# Fitting a minibinder to a hydrophobic face of a diguanylate cyclase

A phenylalanine lay in the middle of the site, on a strand of a diguanylate cyclase from Thiodiazotropha. Leucines and an isoleucine surrounded it, a nearby helix carried two tryptophans, and charged residues lined the rim. The binder was a 63-residue miniprotein.

Target sequence, possibly a single domain of the enzyme: MEQAIHQANRTNTAFTLIIMDVDHFKKINDELGHEIGDQVLMQLGIFLKGFLRSSDKIFRIGGEEFLILLYNTDEASSIDIAEEIRKGIEDLSLIPDRTVTVSIGVAGLSSVRDWKQWMNVCDKSLYEAKNLGRNRVVACEG

Starting binder sequence: SLFEELLEYIEDEGYTIIDYADFDDNGKDGAVLYRDKKNNLWLAILFYDEDAGDYVVKPIKIR

A model of the two together, with the target as the first chain:
């Protein structure tokens, strides 16, 4: 019984959503021009692809927003990955003599009660990262 | 393949596929980012759901 229940309840594939937003991106465009802003976004995409596994997917969902779907990765591991991304971007020197940072919201599917709320929890986490001072990772519970 | 069928369904509904990925190149597991006719942004994930005993598609409204 317990082994059969364990196998029947063997975890669905663990998914985690990460939403990332470039801190003060409008200011970058206003002060340095849209061409430089576009280069920042392009370089971020390249950095993310080099950082993530082929099974993890990166989607650009807005002007300065990236959505990352981590396949078969629990929330705790995903928070560690997001922090490595945050640090890597801070250290990357995307613009000479100017530090570019990102704010990151993380939501594991296992941390939400309802599949429909998954993106809302991820958005809430991003909002909290910005409210707490940006350049950080937050994972709120749903 | 199941993933190709998902892409075809989205196109047949008149939605715009923005990007997609087959997770294991197996034609069964994957995700597709698309816009519906009202310009809402969605992520549809195709994966094997052990509770359902079958592959399922879960659409998530992104924006």
């Amino acid at each position: 019984m317990e082994q059969a229940i364990h196998q029947a309840n063997r975890t669905n594939t663990a998914f985690t959503l990460i939403i990332m937003d470039v801190d003060h991106f409008k200011k970058i465009n206003d002060e340095l021009g849209h061409e430089i802003g576009d280069q920042v976004l392009m370089q971020l995409g390249i950095f993310l692809k080099g950082f993530l596994r082929s099974s993890d997917k990166i989607f650009r969902i807005g002007g300065e927003e990236f959505l990352i779907l981590l396949y078969n990765t629990d929330e705790a591991s995903s928070i560690d990955i997001a922090e490595e991304i945050r640090k890597g971007i801070e250290d990357l020197s995307l613009i000479p003599d100017r530090t570019v940072t990102v704010s990151i919201g993380v939501a594991g599917l296992s941390s939400v009660r309802d599949w429909k709320q998954w993106m809302n929890v991820c958005d809430k986490s991003l909002y909290e990262a910005k409210n707490l001072g940006r350049n950080r990772v937050v994972a709120c519970e749903g | 393949s199941l993933f190709e069928e998902l892409l075809e369904y989205i196109e047949d509904e008149g939605y715009t596929i923005i990007d997609y990925a087959d997770f294991d190149d197996n034609g069964k597991d994957g995700a597709v980012l698309y816009r519906d006719k009202k310009n809402n942004l969605w992520l549809a994930i195709l994966f094997y759901d052990e509770d359902a005993g079958d592959y399922v598609v879960k659409p998530i409204k992104i924006r």

All structures were modelled, and every statement about binding is a prediction from those models rather than a measurement.

The starting binder laid its strands across the site. Its Leu33 and Leu43 rested on target Phe59, while its Ile45, Phe47 and Ile60 covered the area around target Phe15, Trp115 and Trp118. In each round a script made substitutions in the parent, the best binder so far, and the variant was compared with that parent.

## The third strand and the terminal arginine

Round 1 tested I45V/D49F/E50D, and the variant was predicted to bind more weakly than the parent. Binder Ile45 had packed against target Phe15, Leu69 and Trp118, whereas valine, one carbon smaller, only grazed Leu69. The new phenylalanine found no stable partner, and binder Asp50 traded a hydrogen bond with target Asn12, made through backbone, for a salt bridge to target Arg10. The lost packing probably outweighed that gain.

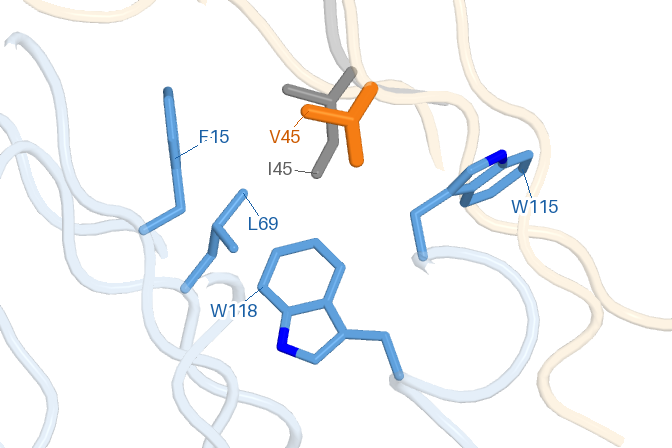
I45V beside target Phe15, Leu69, Trp115 and Trp118, with the old side chain gray, the new one orange and target residues blue. Here and below, any dashes link polar atoms that lie close in one sampled model; the text goes by what most predictions agree on, which may be fewer bonds.

In round 2, R35Y/R63H appeared to compromise predicted binding. Binder position 35 made no lasting target contact either way. Binder Arg63, however, had formed salt bridges with target Glu65 and Asp123. Histidine, shorter and mostly uncharged, instead hydrogen-bonded to the backbone of target Ile61, and binder Ile62 lost touch with target Leu67. This suggested that the acidic pair favored a long, positive side chain.

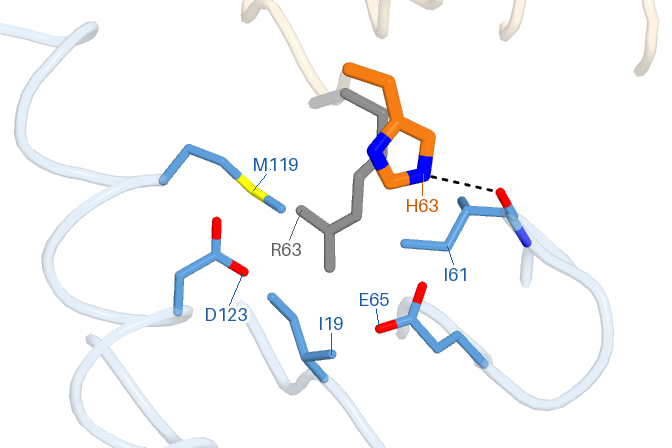
R63H among target Ile61, Glu65, Met119 and Asp123.

The binder bearing L43P/E50G/R63M, in round 3, was predicted to engage the target far less tightly than the parent. The model could not place it reliably, so explanations were only inferences. Proline removed the binder leucine that had met target Phe59 and may have disrupted the strand, while methionine lacked the charge of binder Arg63.

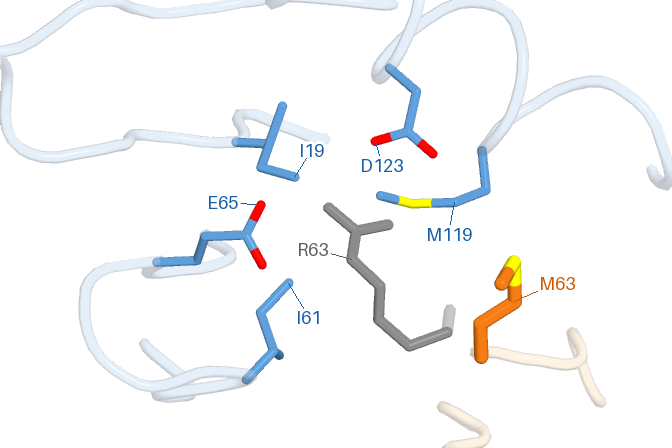
R63M overlaid on the parent's pose, near target Ile61, Glu65 and Asp123.

## The hydrophobic floor and its bordering loops

Round 4 set A21D/A31L/L43I against the parent, and modelled binding came out weaker. Locally the changes looked useful: binder Asp21 formed a salt bridge with target Lys57, binder Leu31 packed on target Lys57 and Phe59, and binder Ile43 kept the Phe59 contact. But binder Phe23 lost target Leu69, and binder Leu33 lost target Ile61. Added bulk may have unsettled the neighbors.

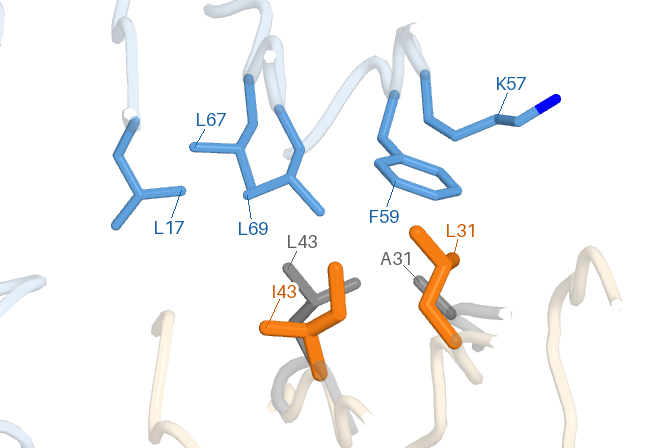
L43I and A31L facing target Lys57, Phe59, Leu67 and Leu69.

In round 5, I45Y/E50Q/I62N appeared to damage predicted binding severely. No dependable complex emerged. Tyrosine may have been too large for the space binder Ile45 had filled, and asparagine put a polar amide where binder Ile62 had met the hydrophobic target residues Ile61, Leu67 and Met119. The effects could not be separated.

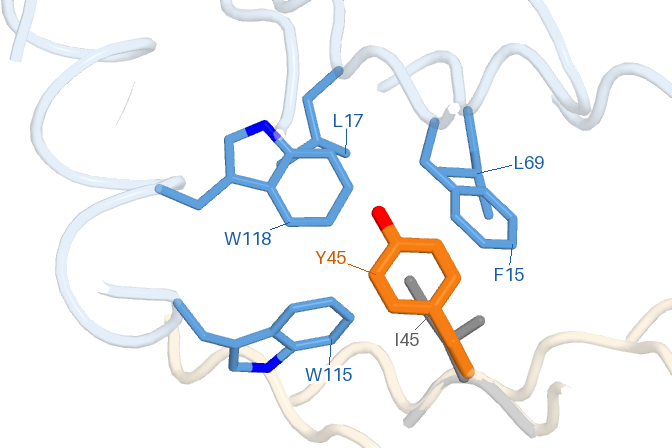
I45Y overlaid on the parent's pose, among target Phe15, Leu69, Trp115 and Trp118.

With D49S/P59K, in round 6, the binder was expected to hold the target about as tightly as the parent did. Binder Asp49 had only brushed target Asn12, and binder Pro59 had only brushed target Trp115. Neither replacement kept a stable contact, so little seemed to rest on those touches. The substitutions were not carried forward.

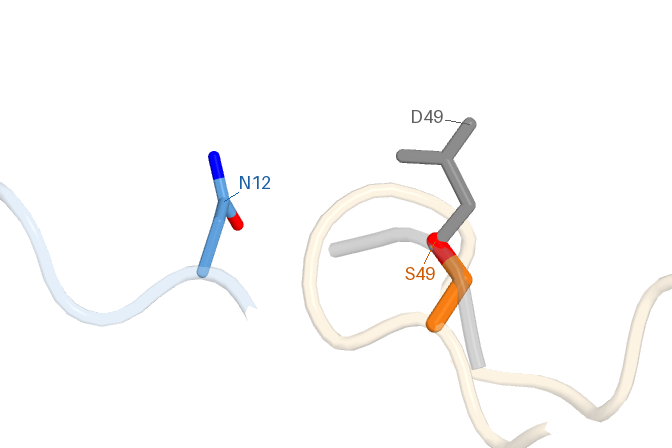
D49S near target Asn12.

Round 7 compared F23I/D49Y/I62F with the parent, and the prediction was much weaker binding. The variant had no trustworthy placement. Binder Phe23 had spanned target Phe15, Lys57, Leu69 and Tyr71, and binder Ile62 had sat against target Ile61, Leu67 and Met119. Both positions stayed hydrophobic, so shape may have mattered, although the new tyrosine could also have contributed.

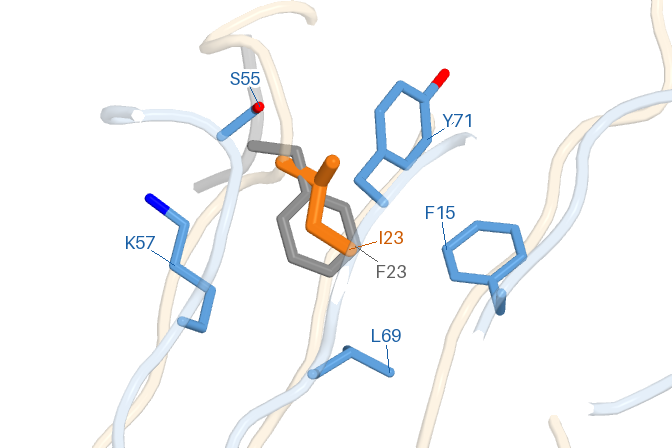
F23I beside target Phe15, Lys57, Leu69 and Tyr71.

In round 8, D29Y/L43F/E50W appeared to cut predicted binding sharply. Yet each aromatic ring found a partner. Binder Tyr29 packed on target Tyr71, binder Phe43 reached beyond target Phe59 to Leu67 and Leu69, and binder Trp50 lay against target Arg10. Binder Ile62 lost target Leu67 and the hydrogen bond to target Asn12 disappeared, but the contacts did not explain so large a drop.

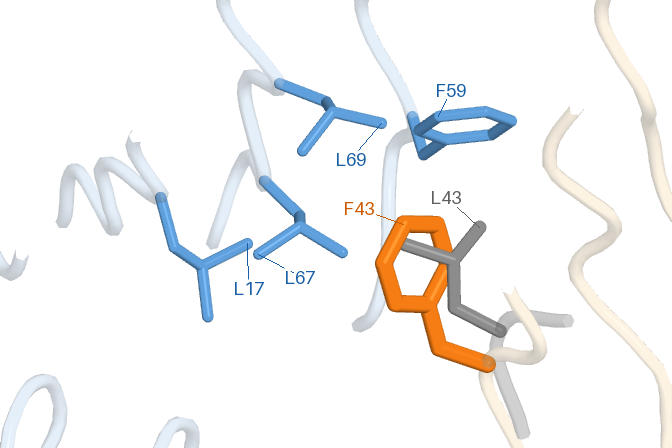
L43F facing target Leu17, Phe59, Leu67 and Leu69.

The round 9 binder, bearing D29F/F47S/R63I, was computed to engage the target far less tightly than the parent. Its binding mode was uncertain. Serine removed the ring with which binder Phe47 had covered target Phe15 and Trp115, and isoleucine could not replace the salt bridges of binder Arg63. Either loss was a plausible cause.

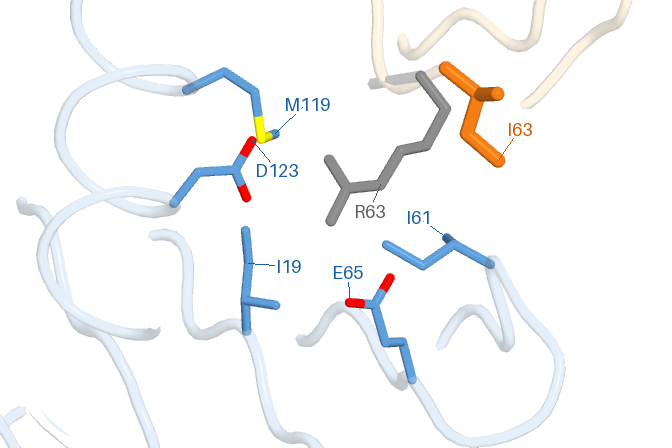
R63I near target Ile61, Glu65 and Asp123.

## The strands facing target Lys57 and Ile61

Round 10 tested D22E/K61Q, and the variant was predicted to bind more tightly than the parent. Binder Asp22 had scarcely reached target Lys57, whereas Glu22 made a hydrogen bond with it through backbone. Binder position 61 only skimmed target Met119, as lysine or glutamine. The new bond may have helped, though neither substitution was tried alone. This variant became the parent.

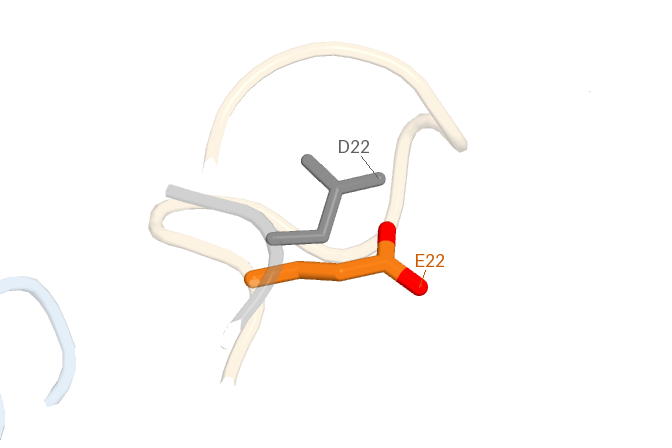
D22E, with no target residue close enough to be drawn.

In round 11, L33F/R63N appeared to compromise predicted binding heavily. The model settled on no credible arrangement. Binder Leu33 had fitted against target Phe59 and Ile61, where a rigid ring may have been awkward. Asparagine also removed the positive charge that had faced target Glu65 and Asp123.

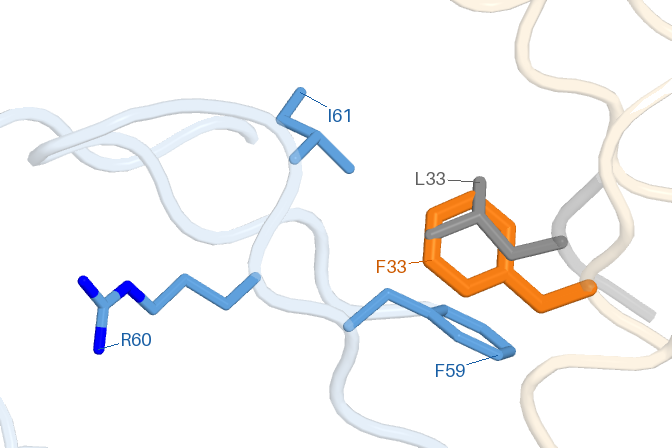
L33F beside target Phe59, Arg60 and Ile61.

Bearing L2S/E22K/L33E, the round 12 binder was expected to engage the target much less tightly than the parent. It too could not be positioned with confidence. Glutamate brought a charge to the hydrophobic patch at target Phe59 and Ile61, and binder Lys22 put a positive charge near target Lys57. Binder Leu2 had made no lasting target contact, though it may have supported the fold.

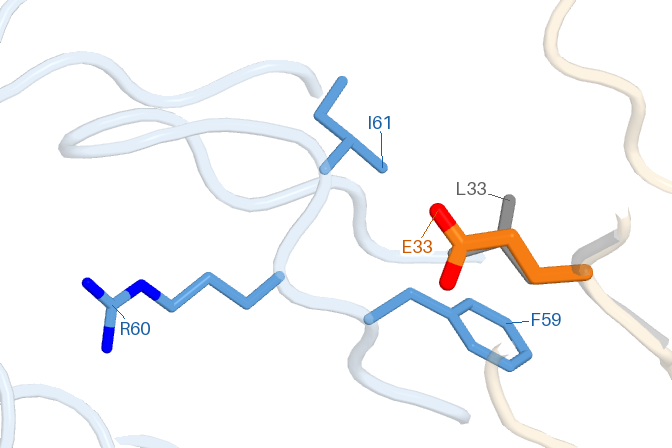
L33E overlaid on the parent's pose, beside target Phe59, Arg60 and Ile61.

Round 13 matched E5D/L33A/K58A against the parent, and modelled binding was far weaker. Binder position 5 stayed off the interface, and binder Ala58 still touched target Trp115. Binder Ala33 kept target Phe59 but no longer reached target Ile61. Together with the phenylalanine and glutamate variants, this suggested that binder position 33 favored a medium aliphatic side chain, although it never changed alone.

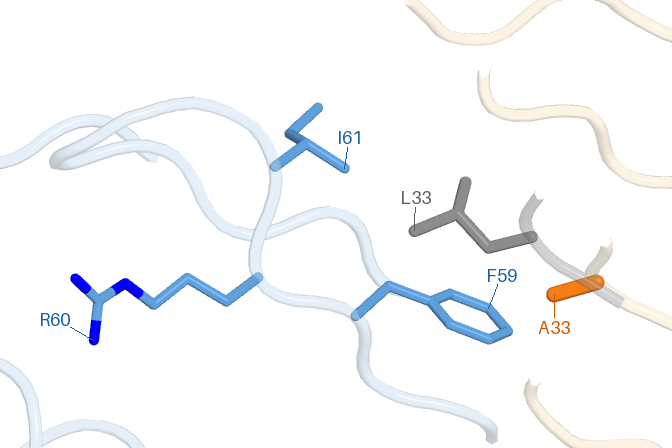
L33A facing target Phe59, Arg60 and Ile61.

## The ends of the aromatic patch and the outer loops

In round 14, L6P/I62F appeared to reduce predicted binding greatly. Binder Phe62 kept target Ile61 and Met119 but lost Leu67, the binder shifted, and its Ile45 came away from target Leu69. The ring may have fitted poorly where isoleucine had sat. Binder position 6 lay away from the target, but a proline there could have distorted the binder's helix.

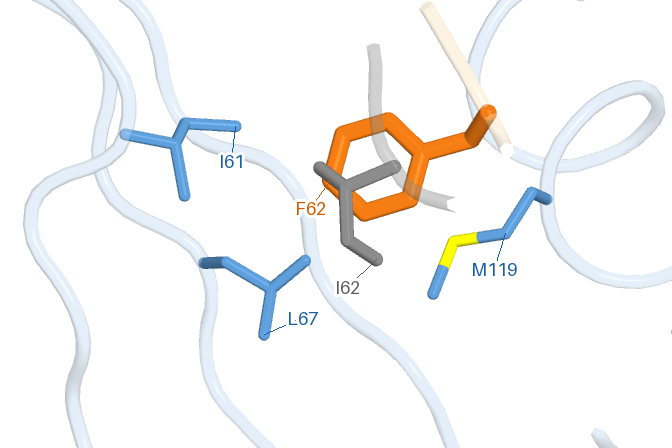
I62F among target Ile61, Leu67 and Met119.

The binder bearing E5H/D19S/F47I, in round 15, was predicted to hold the target far less tightly than the parent. Binder Asp19 had packed on target Phe59, which serine hardly reached. Binder Ile47 still met target Phe15, though without an aromatic face, and binder His5 made no lasting contact. These modest changes only partly accounted for the result.

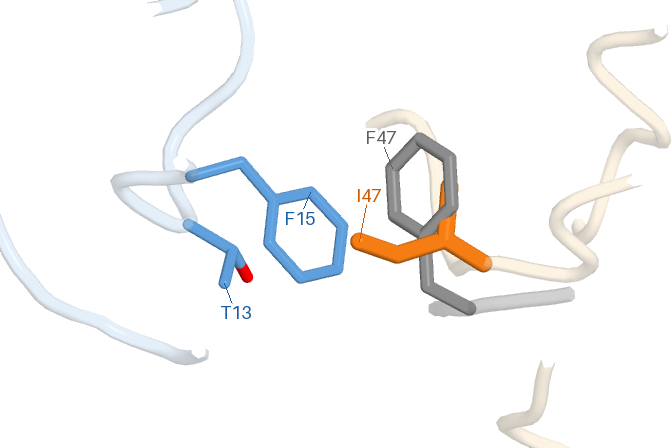
F47I beside target Thr13 and Phe15.

Round 16 compared F23L/D29V/K58N with the parent, and the prediction was tighter binding. Binder Leu23 kept target Leu69 and Tyr71 but gave up Phe15 and Lys57. Binder Val29 packed on target Phe15 and Tyr71, where aspartate had only grazed Tyr71, so two aliphatic side chains now shared the patch. Binder Asn58 stayed against target Trp115. Target Lys57 lost its hydrogen bond with binder Glu22 but gained a salt bridge with binder Asp19. No single substitution could be credited, and all three passed into the new parent.

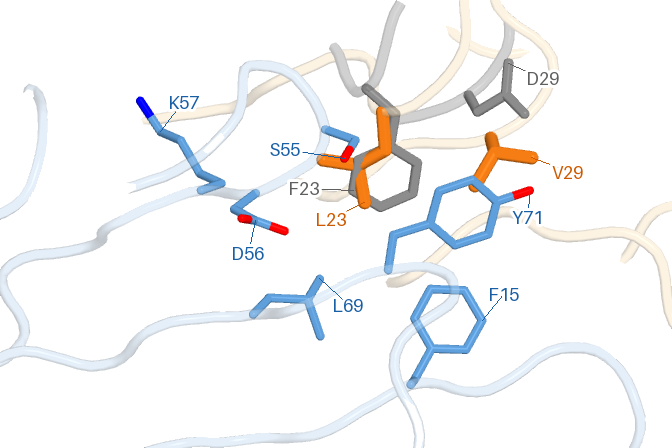
F23L and D29V against target Phe15, Lys57, Leu69 and Tyr71.

In round 17, A31L/D51W/N58F appeared to weaken predicted binding drastically. The model gave no reliable complex. Tryptophan removed the charge that had paired binder Asp51 with target Arg10, while leucine and phenylalanine added bulk near target Phe59 and Trp115. Crowding was a possible cause, and A31L had also been part of the less favorable round 4 variant.

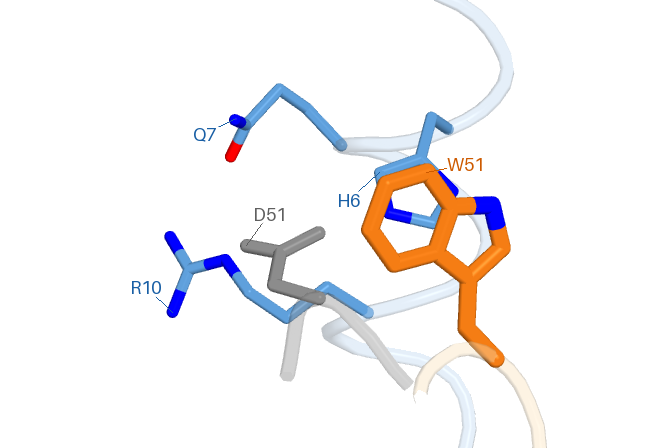
D51W overlaid on the parent's pose, near target His6, Gln7 and Arg10.

## The whole interface

The best design was the round 16 variant, carrying D22E/F23L/D29V/K58N/K61Q. It was predicted to bind far better than the starting binder, and its interface was modelled with confidence.

Final binder sequence: SLFEELLEYIEDEGYTIIDYAELDDNGKVGAVLYRDKKNNLWLAILFYDEDAGDYVVNPIQIR

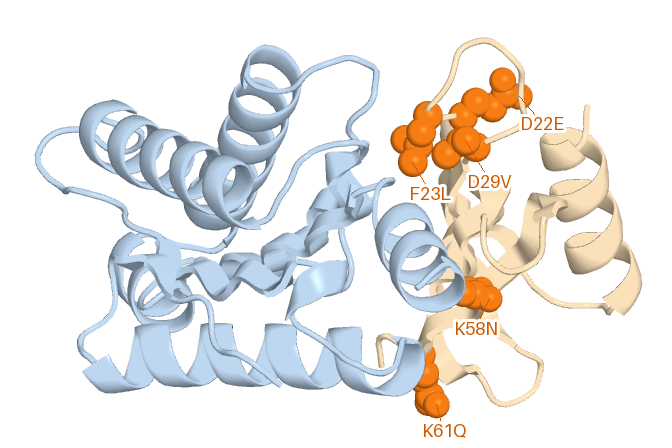
The final complex, with the target pale blue, the binder pale orange and side chains that differ from the start as orange spheres.

The predictions favored a closely fitted hydrophobic center. Medium aliphatic side chains suited it: binder Leu33, Leu41 and Leu43 over target Phe59 and Ile61, binder Ile62 against target Ile61, Leu67 and Met119, and binder Ile45 and Ile60 against the target tryptophans. Binder Phe47 supplied an aromatic ring for target Phe15 and Trp115, while binder Leu23 and Val29 together covered target Phe15, Leu69 and Tyr71.

At the rim, the predictions favored complementary charges: binder Arg63 for target Glu65 and Asp123, binder Asp19 for target Lys57, and binder Asp51 for target Arg10.

They disfavored variants that shrank or added polarity to the central side chains, removed the terminal arginine, or put proline in the helix or third strand. The same went for variants with leucine at binder position 31 or rings at positions 29, 33, 43, 45 or 62. Because substitutions always came in groups, these preferences remained inferences, but they pointed toward matching shape and charge over simply adding contact.